User: The target is the anti-sigma factor antagonist from Desulfitibacter.

Target sequence: MVITIAGELDLRVADKLRTELDELINKNPGKDLILDFSNVNFIDSSGLGVLLGRYKKLHPSGTKIYIKEVQPQVKRVLELSGIMRLLKVTEQQMDI

Starting binder: PSPRARRDAARKAEIRAAFRREAATLRAVIERLRDGPNRELYREAKLMLFVAEDIIRYIQHLEVDSAEFFEENFSELFEKFLRRVDQ

The two are predicted to dock like this:
């Protein structure tokens, strides 16, 4: 199940993001989540907390969360938060 | 507030204090590096400070075990970073 997210993942949107992810999870039991971050340009601890909370919710059932197409600046924040220890994260590819 | 809520608030206050100490150290490191040649260490210090200050600001909105997760990971990276700055 691929979910496209865009913009800034901060306190303003954290509750809405949590609610929308939970609705999709409930409608698609047992399906892994692939979060497309190609248009995510910012994340803070509020957004990180939503991601961590969904990991904790899904981990006991073996359901996985992936984050793909992460911009470099957002990847560095994910690294410093420790979330990359729990979630598989792939970086946005640059044109050569 | 419940005994659990008081315990969680106290734990989050300890975590906030740890991040405040780390943020203060990072501010000093940033000043040392501001006009120096090592632009990667400078940028890394600035990013670590952003993460620490963000957590300090918004910790009341975090579950306590999320705050603990962030502090444990950050503390490890912070100590490794300081060793690189001091070499």
């Amino acid at each position: 199940m691929v979910i496209t997210i865009a913009g800034e993942l901060d306190l303003r949107v954290a509750d809405k993001l949590r609610t929308e992810l939970d609705e999709l999870i409930n409608k698609n039991p047992g399906k892994d989540l692939i979060l497309d971050f190609s248009n995510v340009n910012f994340i803070d601890s509020s957004g990180l907390g939503v991601l961590l909370g969904r990991y904790k919710k899904l981990h006991p059932s073996g359901t996985k969360i992936y984050i793909k197409e992460v911009q470099p600046q957002v990847k560095r924040v994910l690294e410093l938060s420790g979330i990359m220890r729990l979630l598989k994260v792939t970086e946005q590819q640059m044109d050569i | 507030p419940s005994p659990r809520a008081r315990r969680d608030a106290a734990r989050k206050a300890e975590i906030r204090a740890a991040f405040r100490r780390e943020a203060a150290t990072l501010r000093a490191v940033i000043e040392r590096l501001r006009d120096g040649p090592n632009r990667e260490l400078y940028r890394e210090a600035k990013l670590m400070l952003f993460v620490a200050e963000d957590i300090i600001r918004y910790i009341q909105h975090l579950e306590v075990d999320s705050a603990e997760f962030f502090e444990e990971n950050f503390s490890e990276l912070f100590e490794k970073f300081l060793r690189r700055v001091d070499q």

Reply: All structures and binding effects discussed here come from computation rather than experiment.

User: What does the binder edit F69Y do?

Reply: It is predicted to be neutral, so the starting design remains the baseline. F69, in the binder's third helix, rests against target L52, G82, I83 and L86. Tyrosine loses I83 but hydrogen-bonds to the G82 backbone, while binder N73 loses its hydrogen bond to target R85. The changes may roughly cancel.

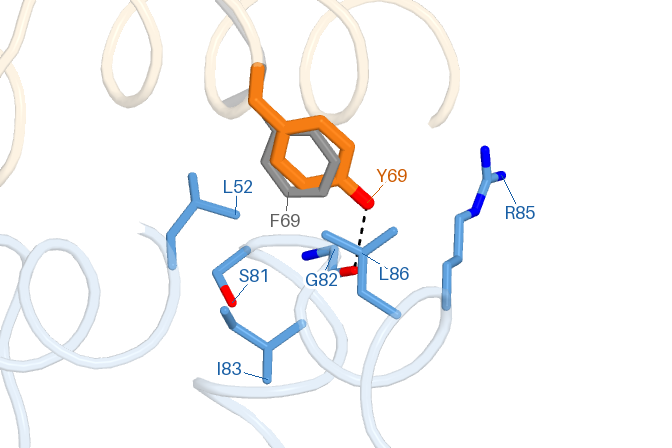
F69Y near target L52, G82, I83 and L86, with the old side chain gray, the new one orange and target residues blue. Each close-up shows one of several predicted models, with close polar atoms joined by dashes; the text follows the consensus of the predictions, so the two can differ.

User: What about L62D?

Reply: Predicted affinity decreases sharply. From a binder loop, L62 packs against target S45, whereas aspartate finds no lasting partner. Losing that packing and bringing a negative charge toward the interface may both be costly.

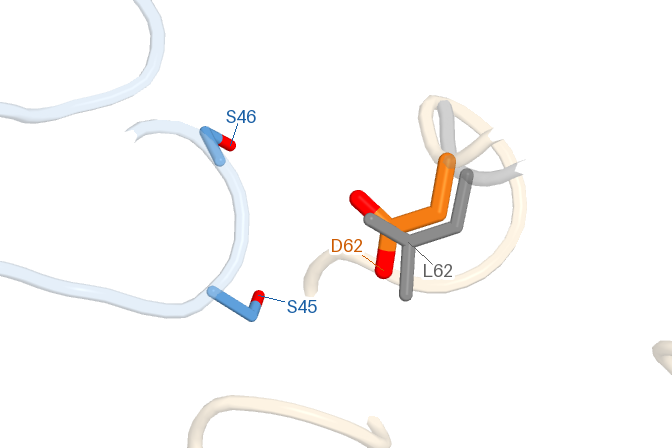
L62D beside target S45 and S46.

User: And F50V together with E76D?

Reply: Computed binding is essentially unchanged. The shorter side chains give up F50's contact with target F42 and E76's salt bridge to target R85, and the binder's N73 bond to R85 also goes. These interactions appear dispensable here, but the baseline stays.

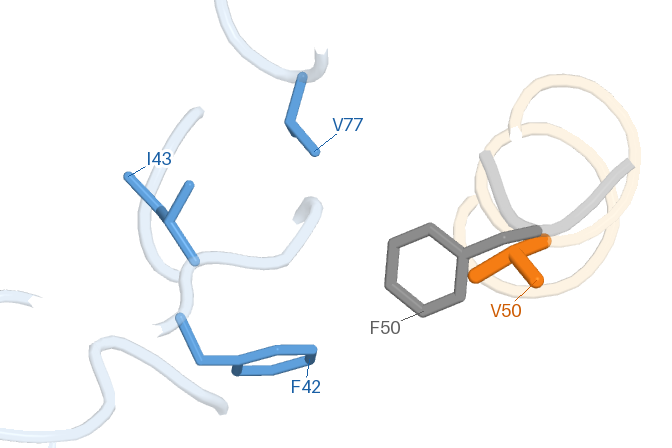
F50V with target F42, I43 and V77.

User: How does F69W fare?

Reply: It is computed to be strongly unfavorable. Tryptophan still touches target L52, G82 and L86, trading I83 for R85. That small shift hardly explains the loss, though the double ring may be too bulky to sit well.

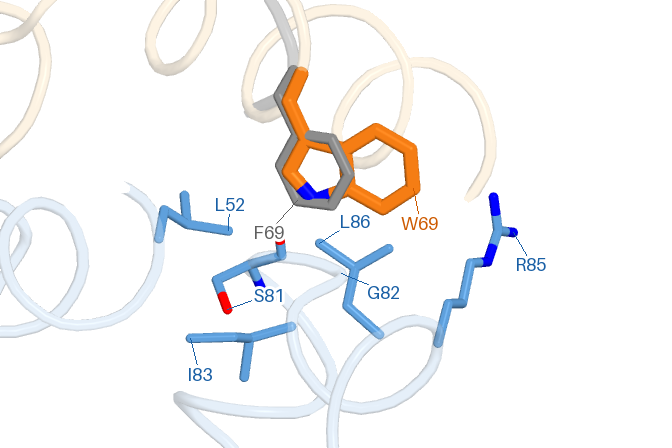
F69W among target L52, G82, I83, R85 and L86.

User: What happens with D54N plus N73H?

Reply: This mutant is predicted to bind more weakly. In the binder's second helix, N54 removes a negative charge near target D44 and keeps the hydrogen bonds to S45. H73, however, loses asparagine's hydrogen bonds to target R85 and the L80 backbone. That makes histidine the likelier cause, although the pair cannot be separated.

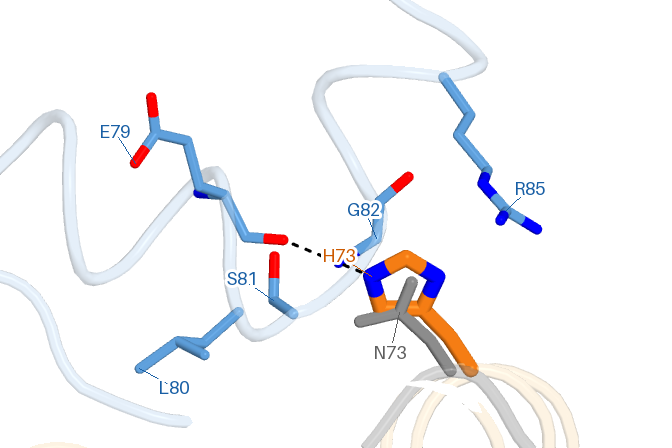
N73H near target L80, S81, G82 and R85.

User: What does F70N do?

Reply: Computed binding goes down steeply, and the mutant has no reliable modelled placement on the target. F70 lies against target L48, L52 and S81. A small polar amide probably cannot replace a ring on this largely hydrophobic surface.

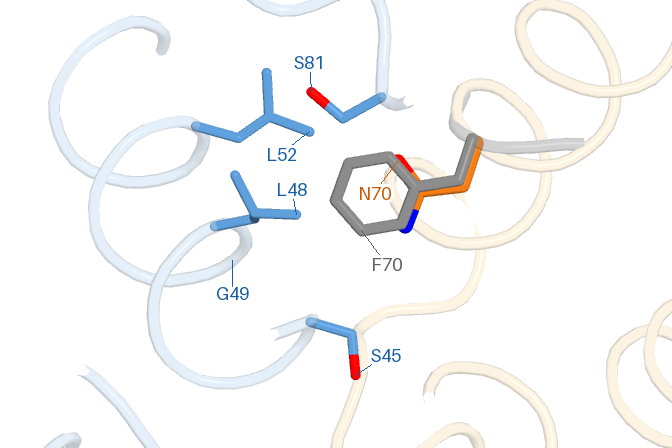
F70N, overlaid on the baseline's pose, with target L48, L52 and S81.

User: And F69A?

Reply: It is predicted to be highly deleterious, again leaving the binder's placement uncertain. A methyl group presumably cannot span the space phenylalanine fills between target L52, G82, I83 and L86.

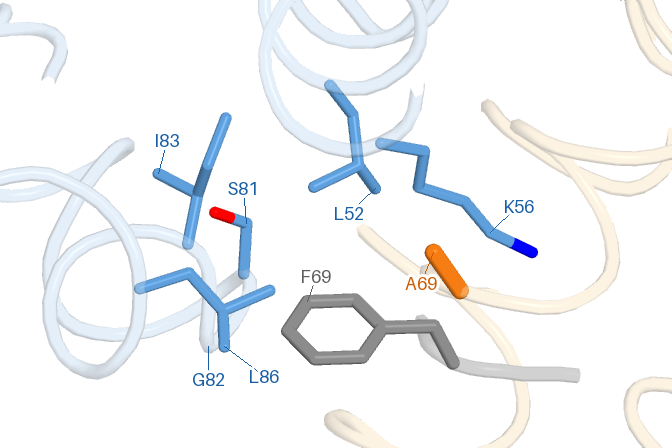
F69A with target L52, G82, I83 and L86.

User: What about D54S?

Reply: Predicted affinity increases, and this mutant becomes the baseline. Serine keeps aspartate's hydrogen bonds to target S45, adds one through its own backbone, and removes the like charge beside target D44. Binder F50, Y58 and F70 also gain contacts with target V77, D44 and I83, respectively. Asparagine removed the charge too, in a mutant that fared worse, so serine's small size may matter, or H73 may have masked a benefit.

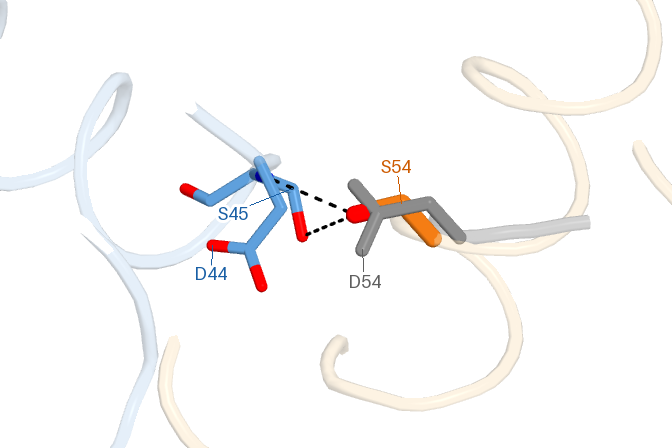
D54S beside target D44 and S45.

User: How do R32E and Y58N do together?

Reply: The pair is computed to be favorable, and both join the baseline. Y58 packs against target L11 and D44, while asparagine instead hydrogen-bonds to D44 and S45, which plausibly suits this polar spot. Position 32, in the binder's first helix, has no persistent target contact either way, but a contribution from it cannot be excluded.

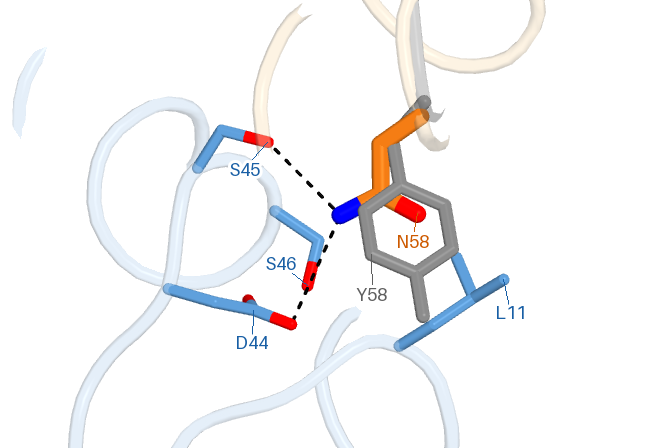
Y58N with target L11, D44 and S45.

User: What does S66I do?

Reply: The mutant is predicted to bind more tightly, so I66 is carried forward. Serine only grazes target L52 and K56, whereas isoleucine settles against G49 and L52. Glycine's lack of a side chain likely leaves room for a branched hydrophobic group. This seems to outweigh the loss of binder F70's contact with G49 and N73's bond to target R85.

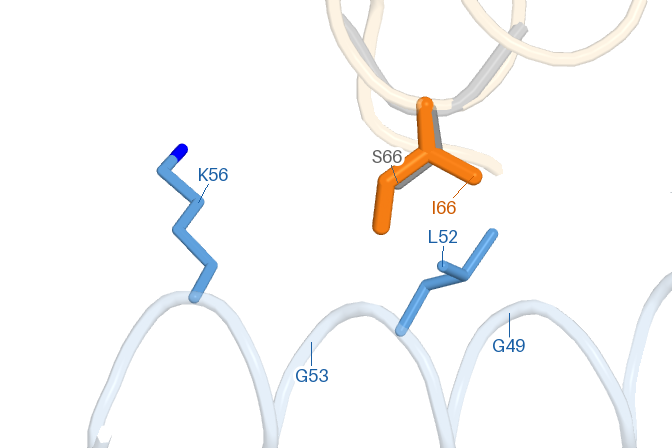
S66I near target G49, L52 and K56.

User: And L47I?

Reply: Computed binding goes down. Isoleucine keeps leucine's contacts with target R76 and L80 and adds V77. Despite some gains elsewhere, binder V51 and N73 lose their packing and backbone hydrogen bond, respectively, with L80, and I66 leaves target G49. Branching nearer the backbone may nudge the helices out of position.

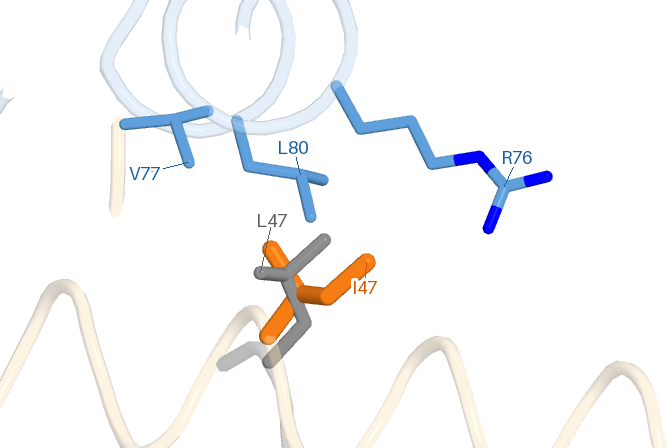
L47I against target R76, V77 and L80.

User: What happens with F69M?

Reply: Predicted affinity decreases greatly. Methionine abandons target L52, G82 and L86 for Y55, and the binder's V51, I66 and N73 each lose a contact. Taken with the other edits here, this suggests that the site needs a single flat ring, with hydrophobicity alone being insufficient.

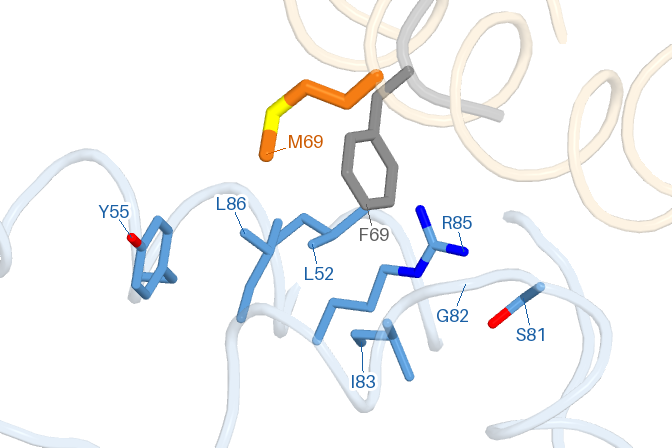
F69M with target L52, Y55, G82 and L86.

User: What about A17R?

Reply: It is predicted to be neutral and is not kept. Neither side chain at this position in the binder's first helix engages the target, which fits the lack of effect.

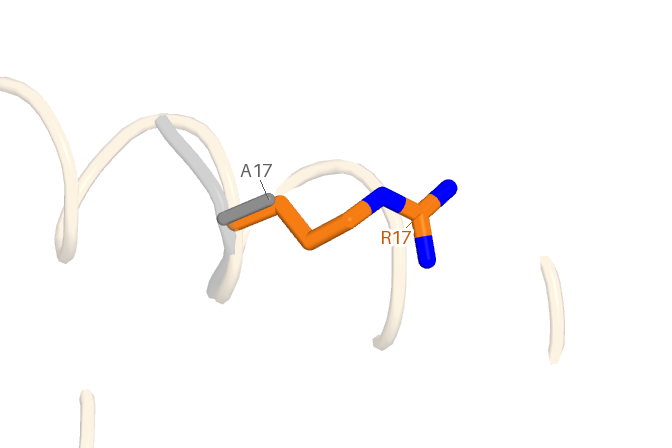
A17R, with no target residue close enough to draw.

User: How does D65I with N73H fare?

Reply: The combination is computed to be unfavorable. I65 still touches target K56 but cannot form aspartate's salt bridge. H73 exchanges hydrogen bonds to the target's L80 and S81 backbone for bonds to R85 and the E79 and G82 backbone, while binder F70 loses target L52. Either edit could be responsible.

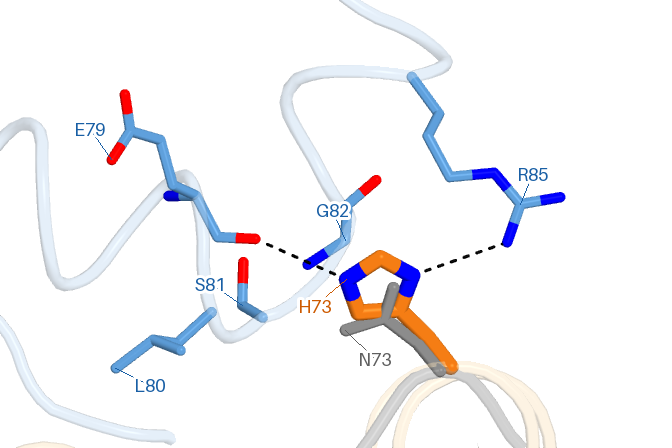
N73H among target E79, L80, S81, G82 and R85.

User: And D65R with F70R?

Reply: This mutant is predicted to bind far more weakly, with no trustworthy bound arrangement. R65 would set a positive charge where aspartate pairs with target K56, and R70 would put another where phenylalanine covers target L48 and L52. Both look costly, though their shares are unknown.

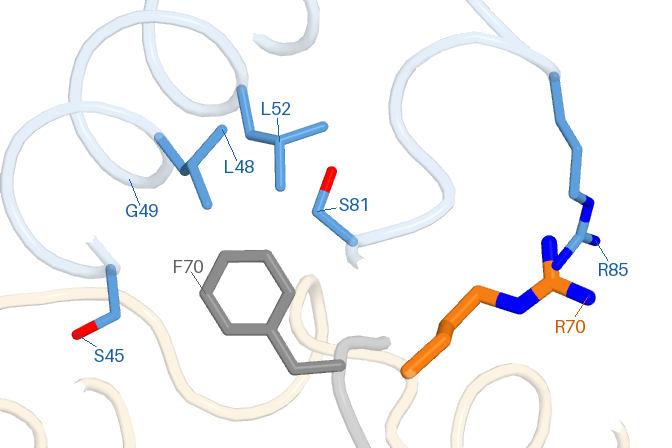
F70R, overlaid on the baseline's pose, with target L48, L52 and S81.

User: What does I66Y do?

Reply: It is predicted to be deleterious. Tyrosine keeps target L52 but moves from G49 toward G53 and K56. New contacts appear, including a salt bridge from binder E44 to target R76, yet binder L47 loses target L80. The ring may be too large for the space isoleucine fills.

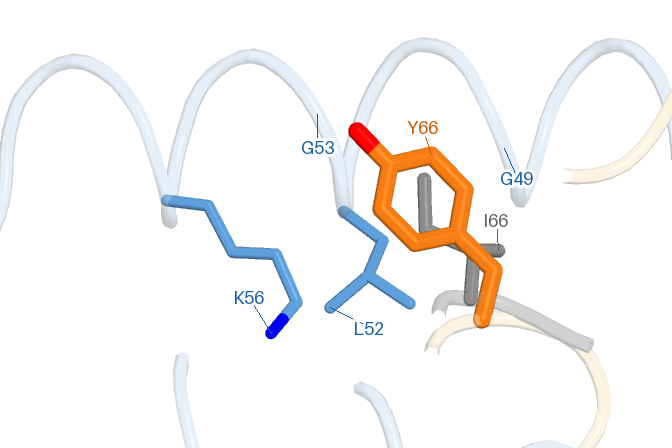
I66Y with target G49, L52, G53 and K56.

User: What about N73D?

Reply: Computed binding goes down. Aspartate gains a salt bridge to target R85 and a hydrogen bond to the G82 backbone, but loses those to the L80 and S81 backbone, and binder I66 slips off target G49. Asparagine's amide can donate hydrogen bonds to backbone carbonyls, which a carboxylate cannot, and that may matter more than pairing charges.

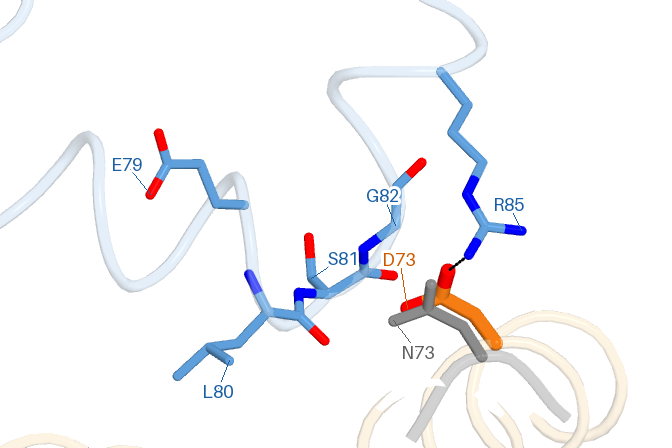
N73D near target L80, S81, G82 and R85.

User: Which design is best overall?

Reply: The baseline carrying R32E, D54S, Y58N and S66I is predicted to bind much more tightly than the start, with a confidently modelled interface.

Final binder: PSPRARRDAARKAEIRAAFRREAATLRAVIEELRDGPNRELYREAKLMLFVAESIIRNIQHLEVDIAEFFEENFSELFEKFLRRVDQ

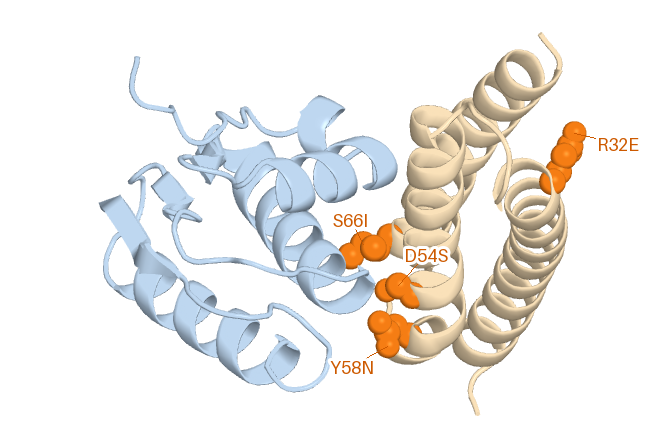
The final complex, with the target pale blue, the binder pale orange and the side chains that differ from the start as orange spheres.

User: So what does this target want from a binder?

Reply: The predictions favor a closely fitted hydrophobic center: binder F69 against target L52, G82 and L86, F70 against L48, L52 and S81, and I66 over G49 and L52. Binder L47, M48, V51 and L77 gather around target L80, and L62 is worth keeping nonpolar.

Around that center, they favor small, neutral hydrogen-bonding side chains, with binder S54 and N58 at target D44 and S45, and N73 at the L80 and S81 backbone. Binder D65 complements target K56, although its value is never isolated. Salt bridges to target R85 appear optional.

The predictions argue against tryptophan, methionine or alanine at binder position 69, where tyrosine is tolerated, and against polar replacements for F70. They also disfavor aspartate at 54, 62 or 73, isoleucine at 47, tyrosine at 66 and, less certainly, histidine at 73.